# A minibinder for a bacterial Aha1-like domain

The target is the bacterial Activator of Hsp90 ATPase homologue 1/2-like C-terminal domain-containing protein.

Target sequence: MNKAAENAKVEPFVISRTFDAPRELVFKVFTDPEHMKHWWGPKGFKVIAAEMDLRPGGTFHYGMQAPDGSTMWGRFVYREISAPDRVVFISSFSDAEGGLTRHPMAPGWPMEMLTVFAFEEIDDGRTKLNVTSSAYNASDEEIATFEKGYPSMTQGWGGTLEQLGTYLASVQKP

Starting binder: MKKKESEDEREALELLEAMREMEKAMKMEEILKKELEKSPDSEIREELEEMLEEVEEEMEELLKKIYVFLPIMQ

Every structure and change in binding described here is computed, not measured.

## The binder's C-terminal end

Relative to the starting design, R20L, E23V, V68I and P71Y in trial 1 are predicted to strongly disfavor complex formation. No reliable pose emerges. Originally, binder R20 forms a salt bridge with target D68, E23 lies against target M105, V68 against target S152 and Q155, and P71 against target W109 and M153. Tyrosine may be too bulky for the proline's place, though any of these mutations could contribute.

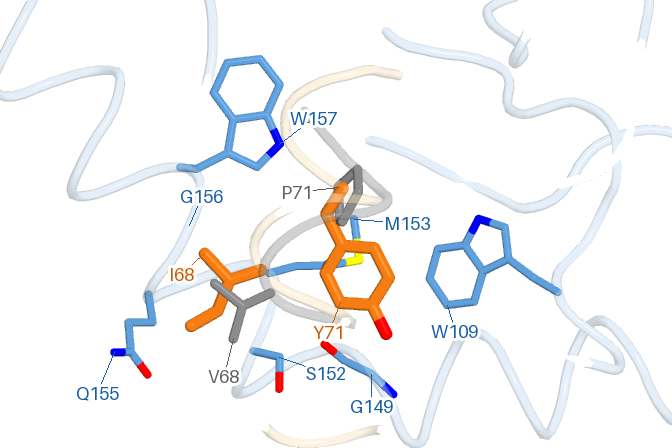
P71Y and V68I near target W109, S152 and M153, with old side chains gray, new ones orange and target residues blue. Throughout, dashed lines are the polar contacts of just the one model drawn; the discussion ignores those that don't recur across predictions.

Trial 2 makes K4G, E23K, I72L and M73L, and the predicted hold is looser than that of the current lead, still the starting design. Glycine gives up the salt bridge to target E162, while binder K23 still reaches target M105. Binder L72 trades the isoleucine's packing around target P42 and W157 for a backbone hydrogen bond to target Y62, and binder L73 loses target M72 and F93. The end of helix 2 seems less well seated.

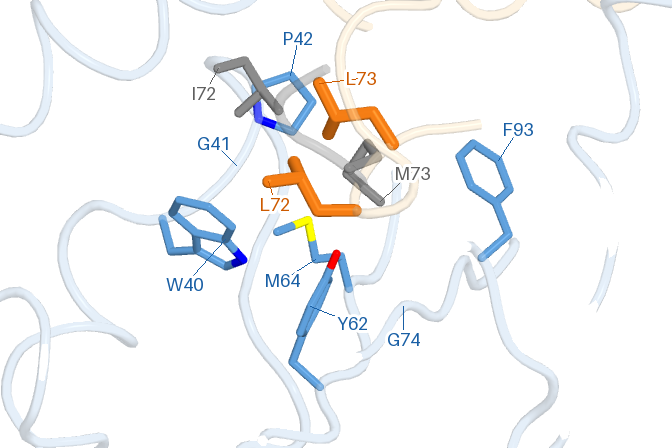
I72L and M73L near target P42, Y62 and F93, with the old binder laid onto the new pose.

For trial 3, the model says E9G, L16S, P71E and Q74E greatly weaken the interface. It cannot place this variant with confidence. Binder E9 and L16 normally cover target P67 and A66, and binder Q74 hydrogen-bonds to target S91 and W109. Glutamates at 71 and 74 would bring charge among hydrophobic side chains, a plausible cost on top of the trimmed helix 1 contacts.

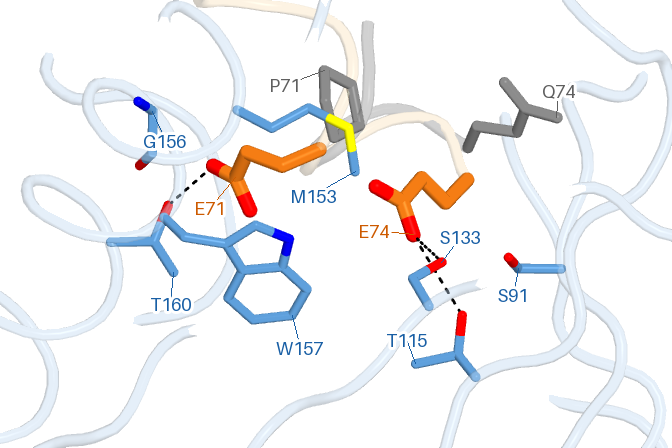
Q74E and P71E near target S91, M153 and W157.

## The aromatic positions of helix 2

With M26L and Y67F introduced in trial 4, predicted affinity falls. Binder L26 keeps target P107 but loses M105. Binder F67, lacking the hydroxyl, stays on target W109 and G149 and exchanges T145 for S152. The salt bridge from binder K4 also disappears, so these conservative mutations may act through a shift of the whole binder.

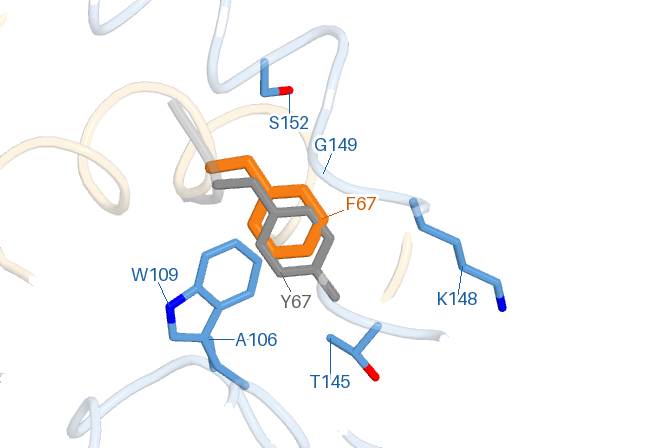
Y67F near target W109, T145, G149 and S152.

Trial 5, with E29R, V68G, F69P and M73L, is predicted to be weaker than the current lead. Binder position 29 has no stable target contact either way. Binder G68 swaps side-chain packing for a backbone hydrogen bond to target G156, and binder L73 loses target F93. The phenylalanine at 69 spanned target P42, F45 and M72, whereas proline reaches only P42. Glycine and proline together may also unsettle the helix.

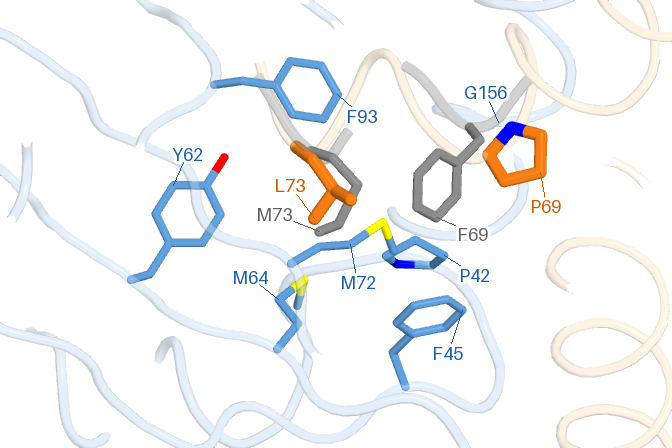
M73L and F69P near target P42, F45, M72 and F93.

Relative to the current lead, Y67F and F69V in trial 6 seem to disfavor the modelled complex. Binder F67 again moves from target T145 toward S152, and binder V69 only grazes target M72. Valine leaves much of the ring's former surface uncovered, and its branching suits a helix poorly.

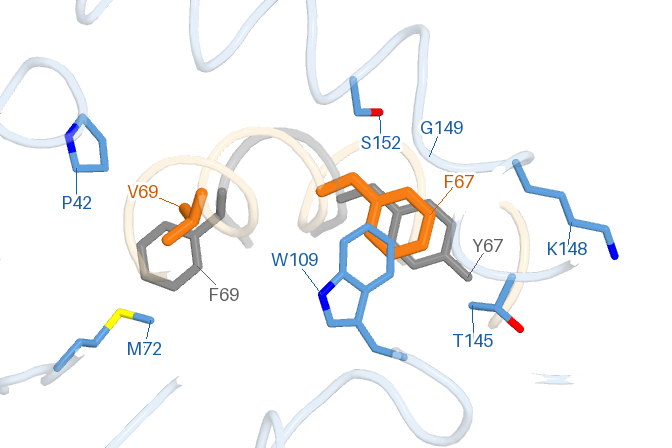
Y67F and F69V near target P42, M72, W109 and G149.

Trial 7 tries L13V and F69I, and the computed hold is looser than the current lead's. Binder V13 no longer reaches target P67, while binder I69 retains target M72 but loses P42 and F45. Both new side chains branch next to the backbone and appear to cover less of the target.

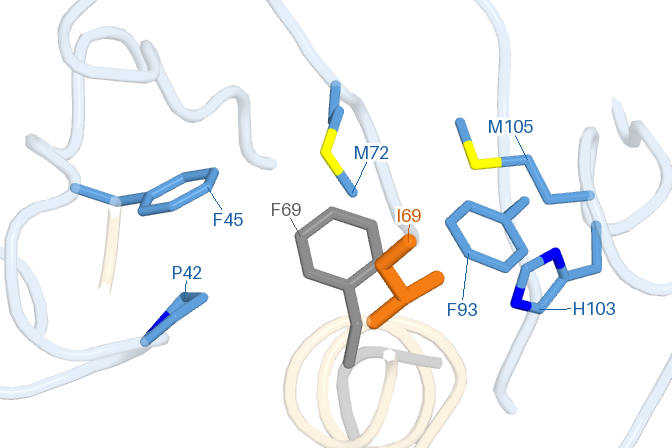
F69I near target P42, F45 and M72.

## The pocket around target P42 and its rim

In trial 8, the model says L15Y, Y67F, I72L and M73L strengthen the interface. This variant becomes the current lead. Binder L15 had no consistent contact, but tyrosine packs against target F45 and hydrogen-bonds to target H103, using both ring and hydroxyl. Binder F67 preserves the old tyrosine's contacts, L72 adds target W40 to the isoleucine's, and L73 gains target F45 while losing F93 and the bond to Y62. Binder R20 loses its salt bridge.

The other three mutations have all appeared in variants predicted to be weaker, which makes L15Y an attractive explanation, although it is never tested alone.

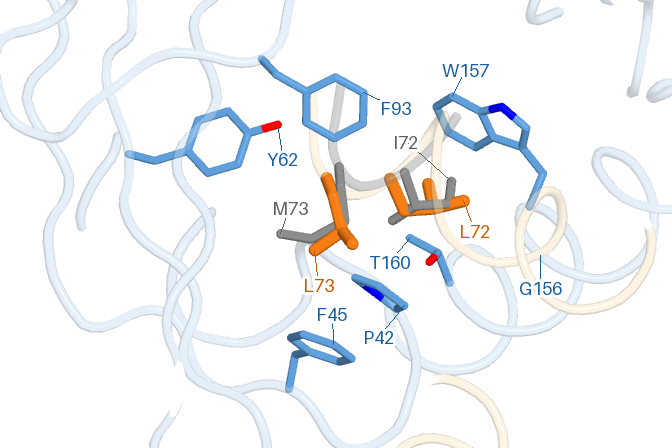
I72L and M73L near target P42, F45, W157 and T160.

With F67H and L72F introduced in trial 9, expected affinity drops below the new lead's. The smaller, more polar histidine keeps target W109 but loses T145 and G149. Binder F72 retains the leucine's neighbors and gains a backbone hydrogen bond to target Y62, while binder Q74 loses its own. Reduced packing at 67 is a reasonable suspect, but crowding at 72 remains possible.

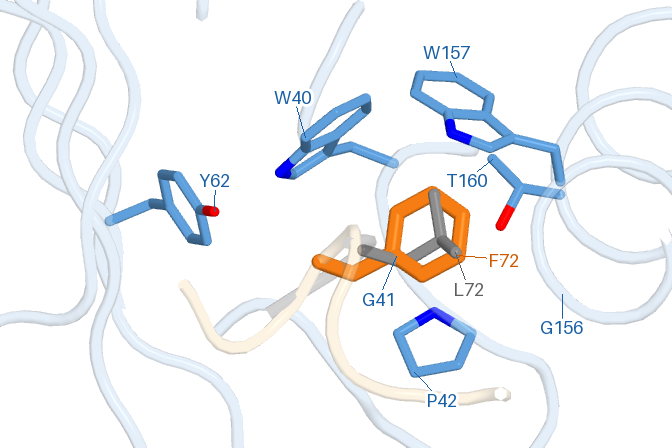
L72F near target W40, P42, Y62 and W157.

Trial 10, carrying A12G, E23A, L63V and K64E, is predicted to be much weaker than the current lead. Binder A12 fitted closely against target G44, F45 and P67, which glycine only skims. Binder V63 loses target A106, while A23 still touches target M105 and E64 keeps the backbone bond to target S152. Losing the alanine's methyl may cost both packing and helix stability, though the contacts alone hardly explain so large a drop.

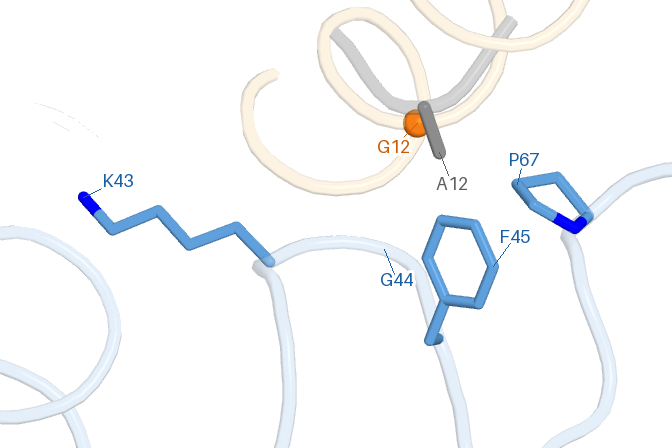
A12G near target K43, G44, F45 and P67.

Relative to the current lead, M22L, E23R, L63I and L73K in trial 11 are predicted to disfavor complex formation strongly. There is no dependable pose to inspect. In the lead, binder M22, E23 and L63 line the target's M105–P107 loop, and binder L73 sits among target P42, F45, M64 and M72. Burying a lysine's charge in that hydrophobic pocket would probably be expensive.

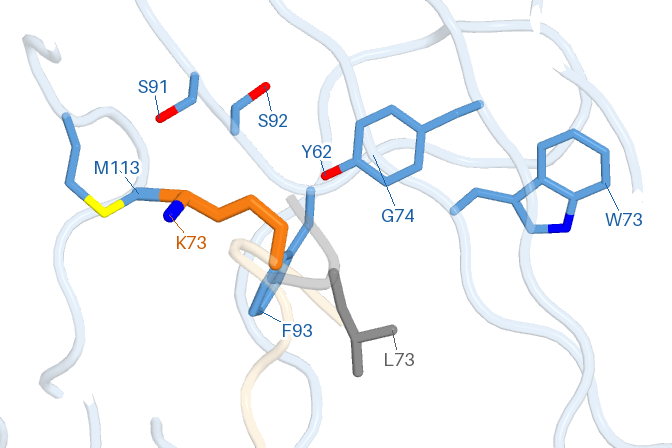
L73K near target Y62, F93 and M113.

## The surface around target H103

Trial 12 introduces M19E and V68A, and the predicted hold is firmer than the current lead's. Both mutations are carried forward. Binder E19 keeps the methionine's packing against target H103 and M105 and adds a hydrogen bond to H103, whose imidazole is a natural partner for a carboxylate. Binder A68 retains target S152 and lets go of Q155. The new bond may help, as may alanine's preference for helices, but the trial cannot separate them.

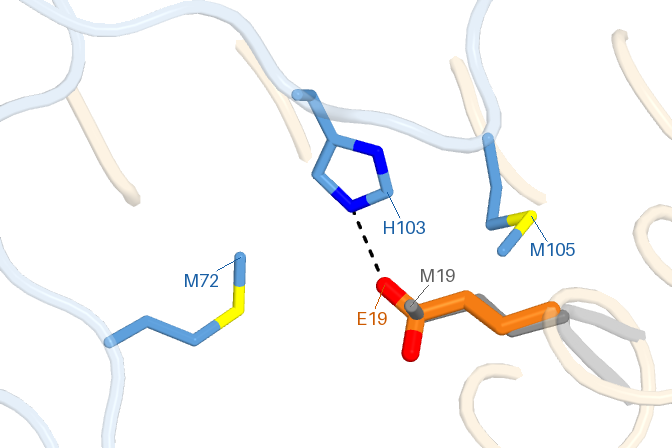
M19E near target M72, H103 and M105.

The model says E9M, E11K, L70D and L72H, in trial 13, severely weaken the interface. No convincing complex forms. In the lead, binder L70 rests on target F93, H103 and W109, and binder L72 fits between the target's W40–P42 stretch and W157. Polar replacements would satisfy these surfaces poorly. Binder E9 also covered target P67, and lysine at 11 could repel nearby target K43.

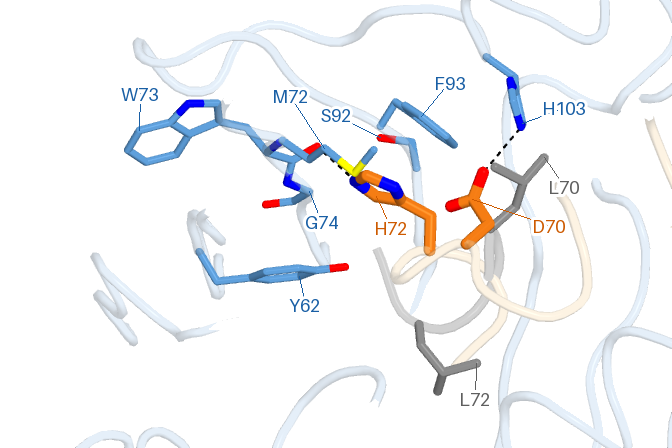
L72H and L70D near target Y62, M72, F93 and H103.

With L16N, M22Q, F67R and L73F introduced in trial 14, predicted affinity falls sharply. The binder's placement becomes uncertain. The first three put polar groups where hydrophobic side chains covered target A66, M105 and W109, respectively. Phenylalanine at binder position 73 keeps the pocket's chemistry but may exceed its space.

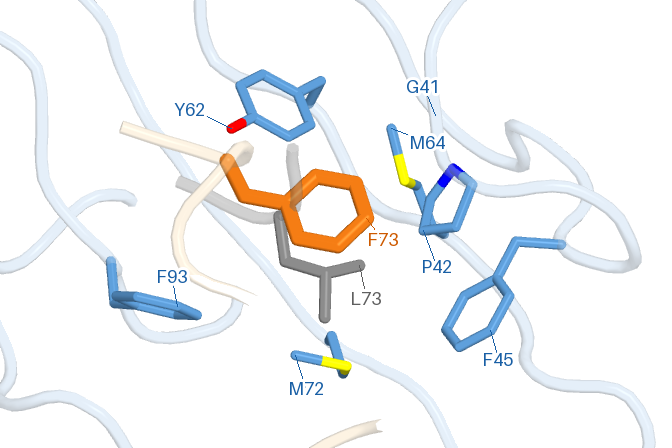
L73F near target P42, F45, M64 and F93.

## Contacts with target P67 and the M105 loop

Trial 15 combines L13F, L63E, F69A and L70F, and predicted binding is about equivalent to the current lead's, which stays in place. Binder F13 still covers target P67, and E63 turns a glancing contact into a salt bridge with target K148. Binder A69 keeps target P42 but loses F45, while F70 adds target A106 to the leucine's contacts. Gains may offset losses, but the ring at 69 is evidently dispensable in this setting.

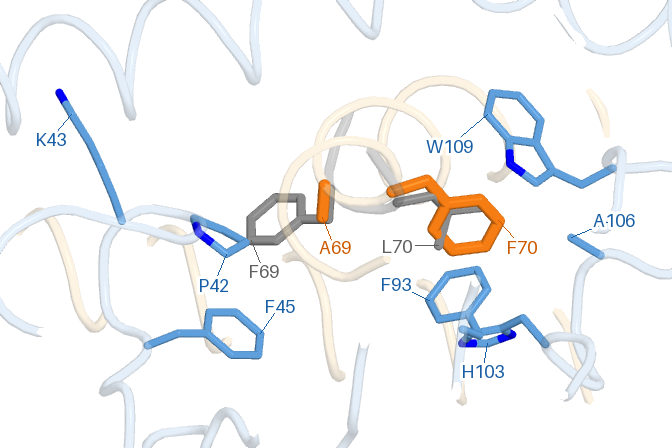
L70F and F69A near target P42, F45, A106 and W109.

Relative to the current lead, A12H and P71I in trial 16 seem to disfavor the modelled complex heavily. No pose can be trusted. Binder A12 lies tight against target G44, F45 and P67, and binder P71 nestles among target W109, M113, M153 and W157. Either site may lack room for a larger residue, and replacing proline also changes the backbone's constraints.

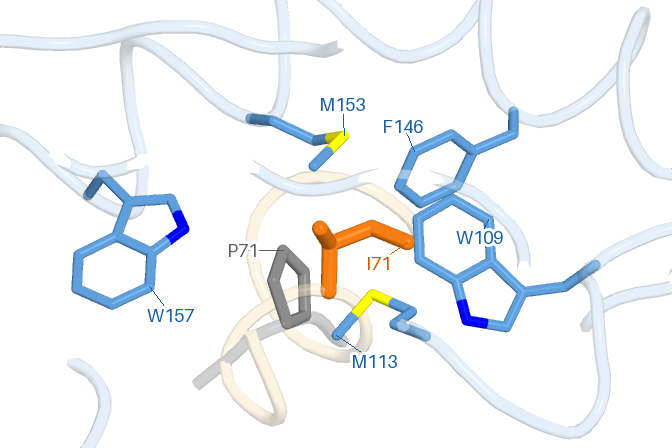
P71I near target W109, M153 and W157, with the variant laid onto the earlier design's pose.

Trial 17 makes D8G, E11A, L13A and L16A, and the expected hold is far looser than the current lead's. Again the pose is unresolved. Binder D8 and E11 sat by target K43, and the leucines covered target A66, P67 and D68. Shortening them all probably strips helix 1 of support that helix 2 cannot replace.

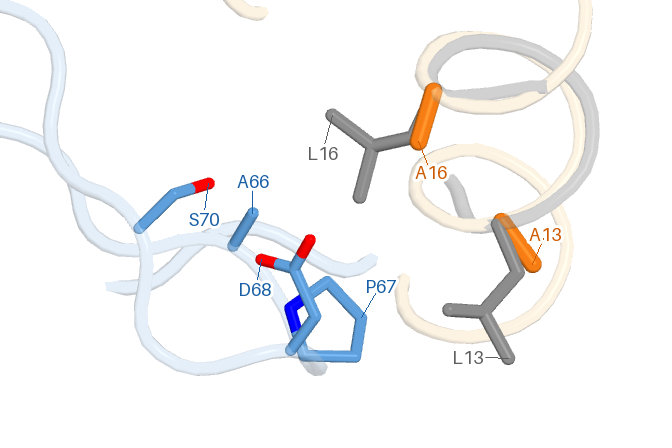
L16A and L13A near target A66, P67 and D68, with the variant laid onto the earlier design's pose.

In trial 18, the model says L13M and M26L leave the interface about as strong as before. The current lead is retained. Binder M13 keeps target P67 and adds D68, while binder L26 keeps target M105 and adds P107. Both sites appear to accept these hydrophobic exchanges, so M26L need not have caused the loss in trial 4.

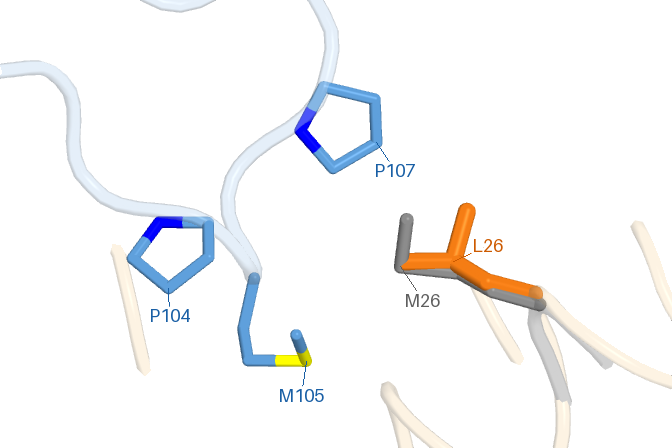
M26L near target P104, M105 and P107.

## What the target wants

The best design is the trial 12 variant, carrying L15Y, M19E, Y67F, V68A, I72L and M73L. It has a confidently modelled interface and is predicted to bind far better than the starting design.

Final binder: MKKKESEDEREALEYLEAEREMEKAMKMEEILKKELEKSPDSEIREELEEMLEEVEEEMEELLKKIFAFLPLLQ

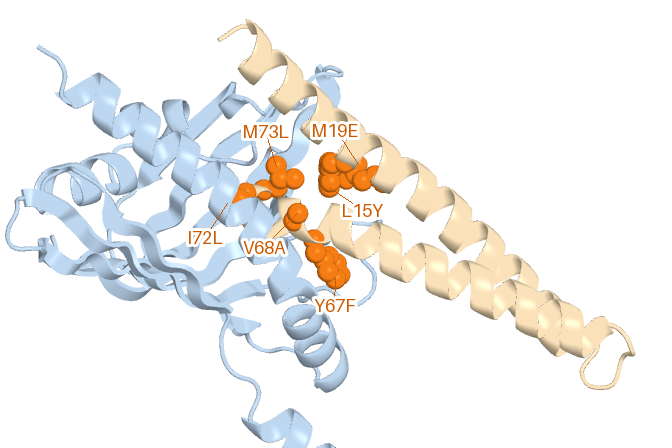
The final complex, with the target pale blue, the binder pale orange and side chains that differ from the start as orange spheres.

The predictions favor a largely hydrophobic C-terminal anchor on the binder. They point to phenylalanine or tyrosine at 67 against target W109, leucine or phenylalanine at 70 against target F93, and proline at 71. Leucines at 72 and 73 fill the space around target P42 in the best design, and binder Q74 supplies hydrogen bonds to target Y62 and W109. Alanine suits binder position 68. Phenylalanine is the safer choice at 69, although alanine passes alongside other mutations.

On the binder's helix 1, the predictions favor alanine at 12, a sizable hydrophobic residue at 13 over target P67, and leucine at 16. Tyrosine at 15 and glutamate at 19 both hydrogen-bond to target H103, while hydrophobic residues at 22 and 26 cover target M105.

The predictions argue against charged or polar residues at binder positions 67 and 70–73, replacing A12 or P71, shortening L13 and L16, and placing valine, isoleucine or proline at 69. Since every trial combines mutations, these preferences for individual positions remain inferences.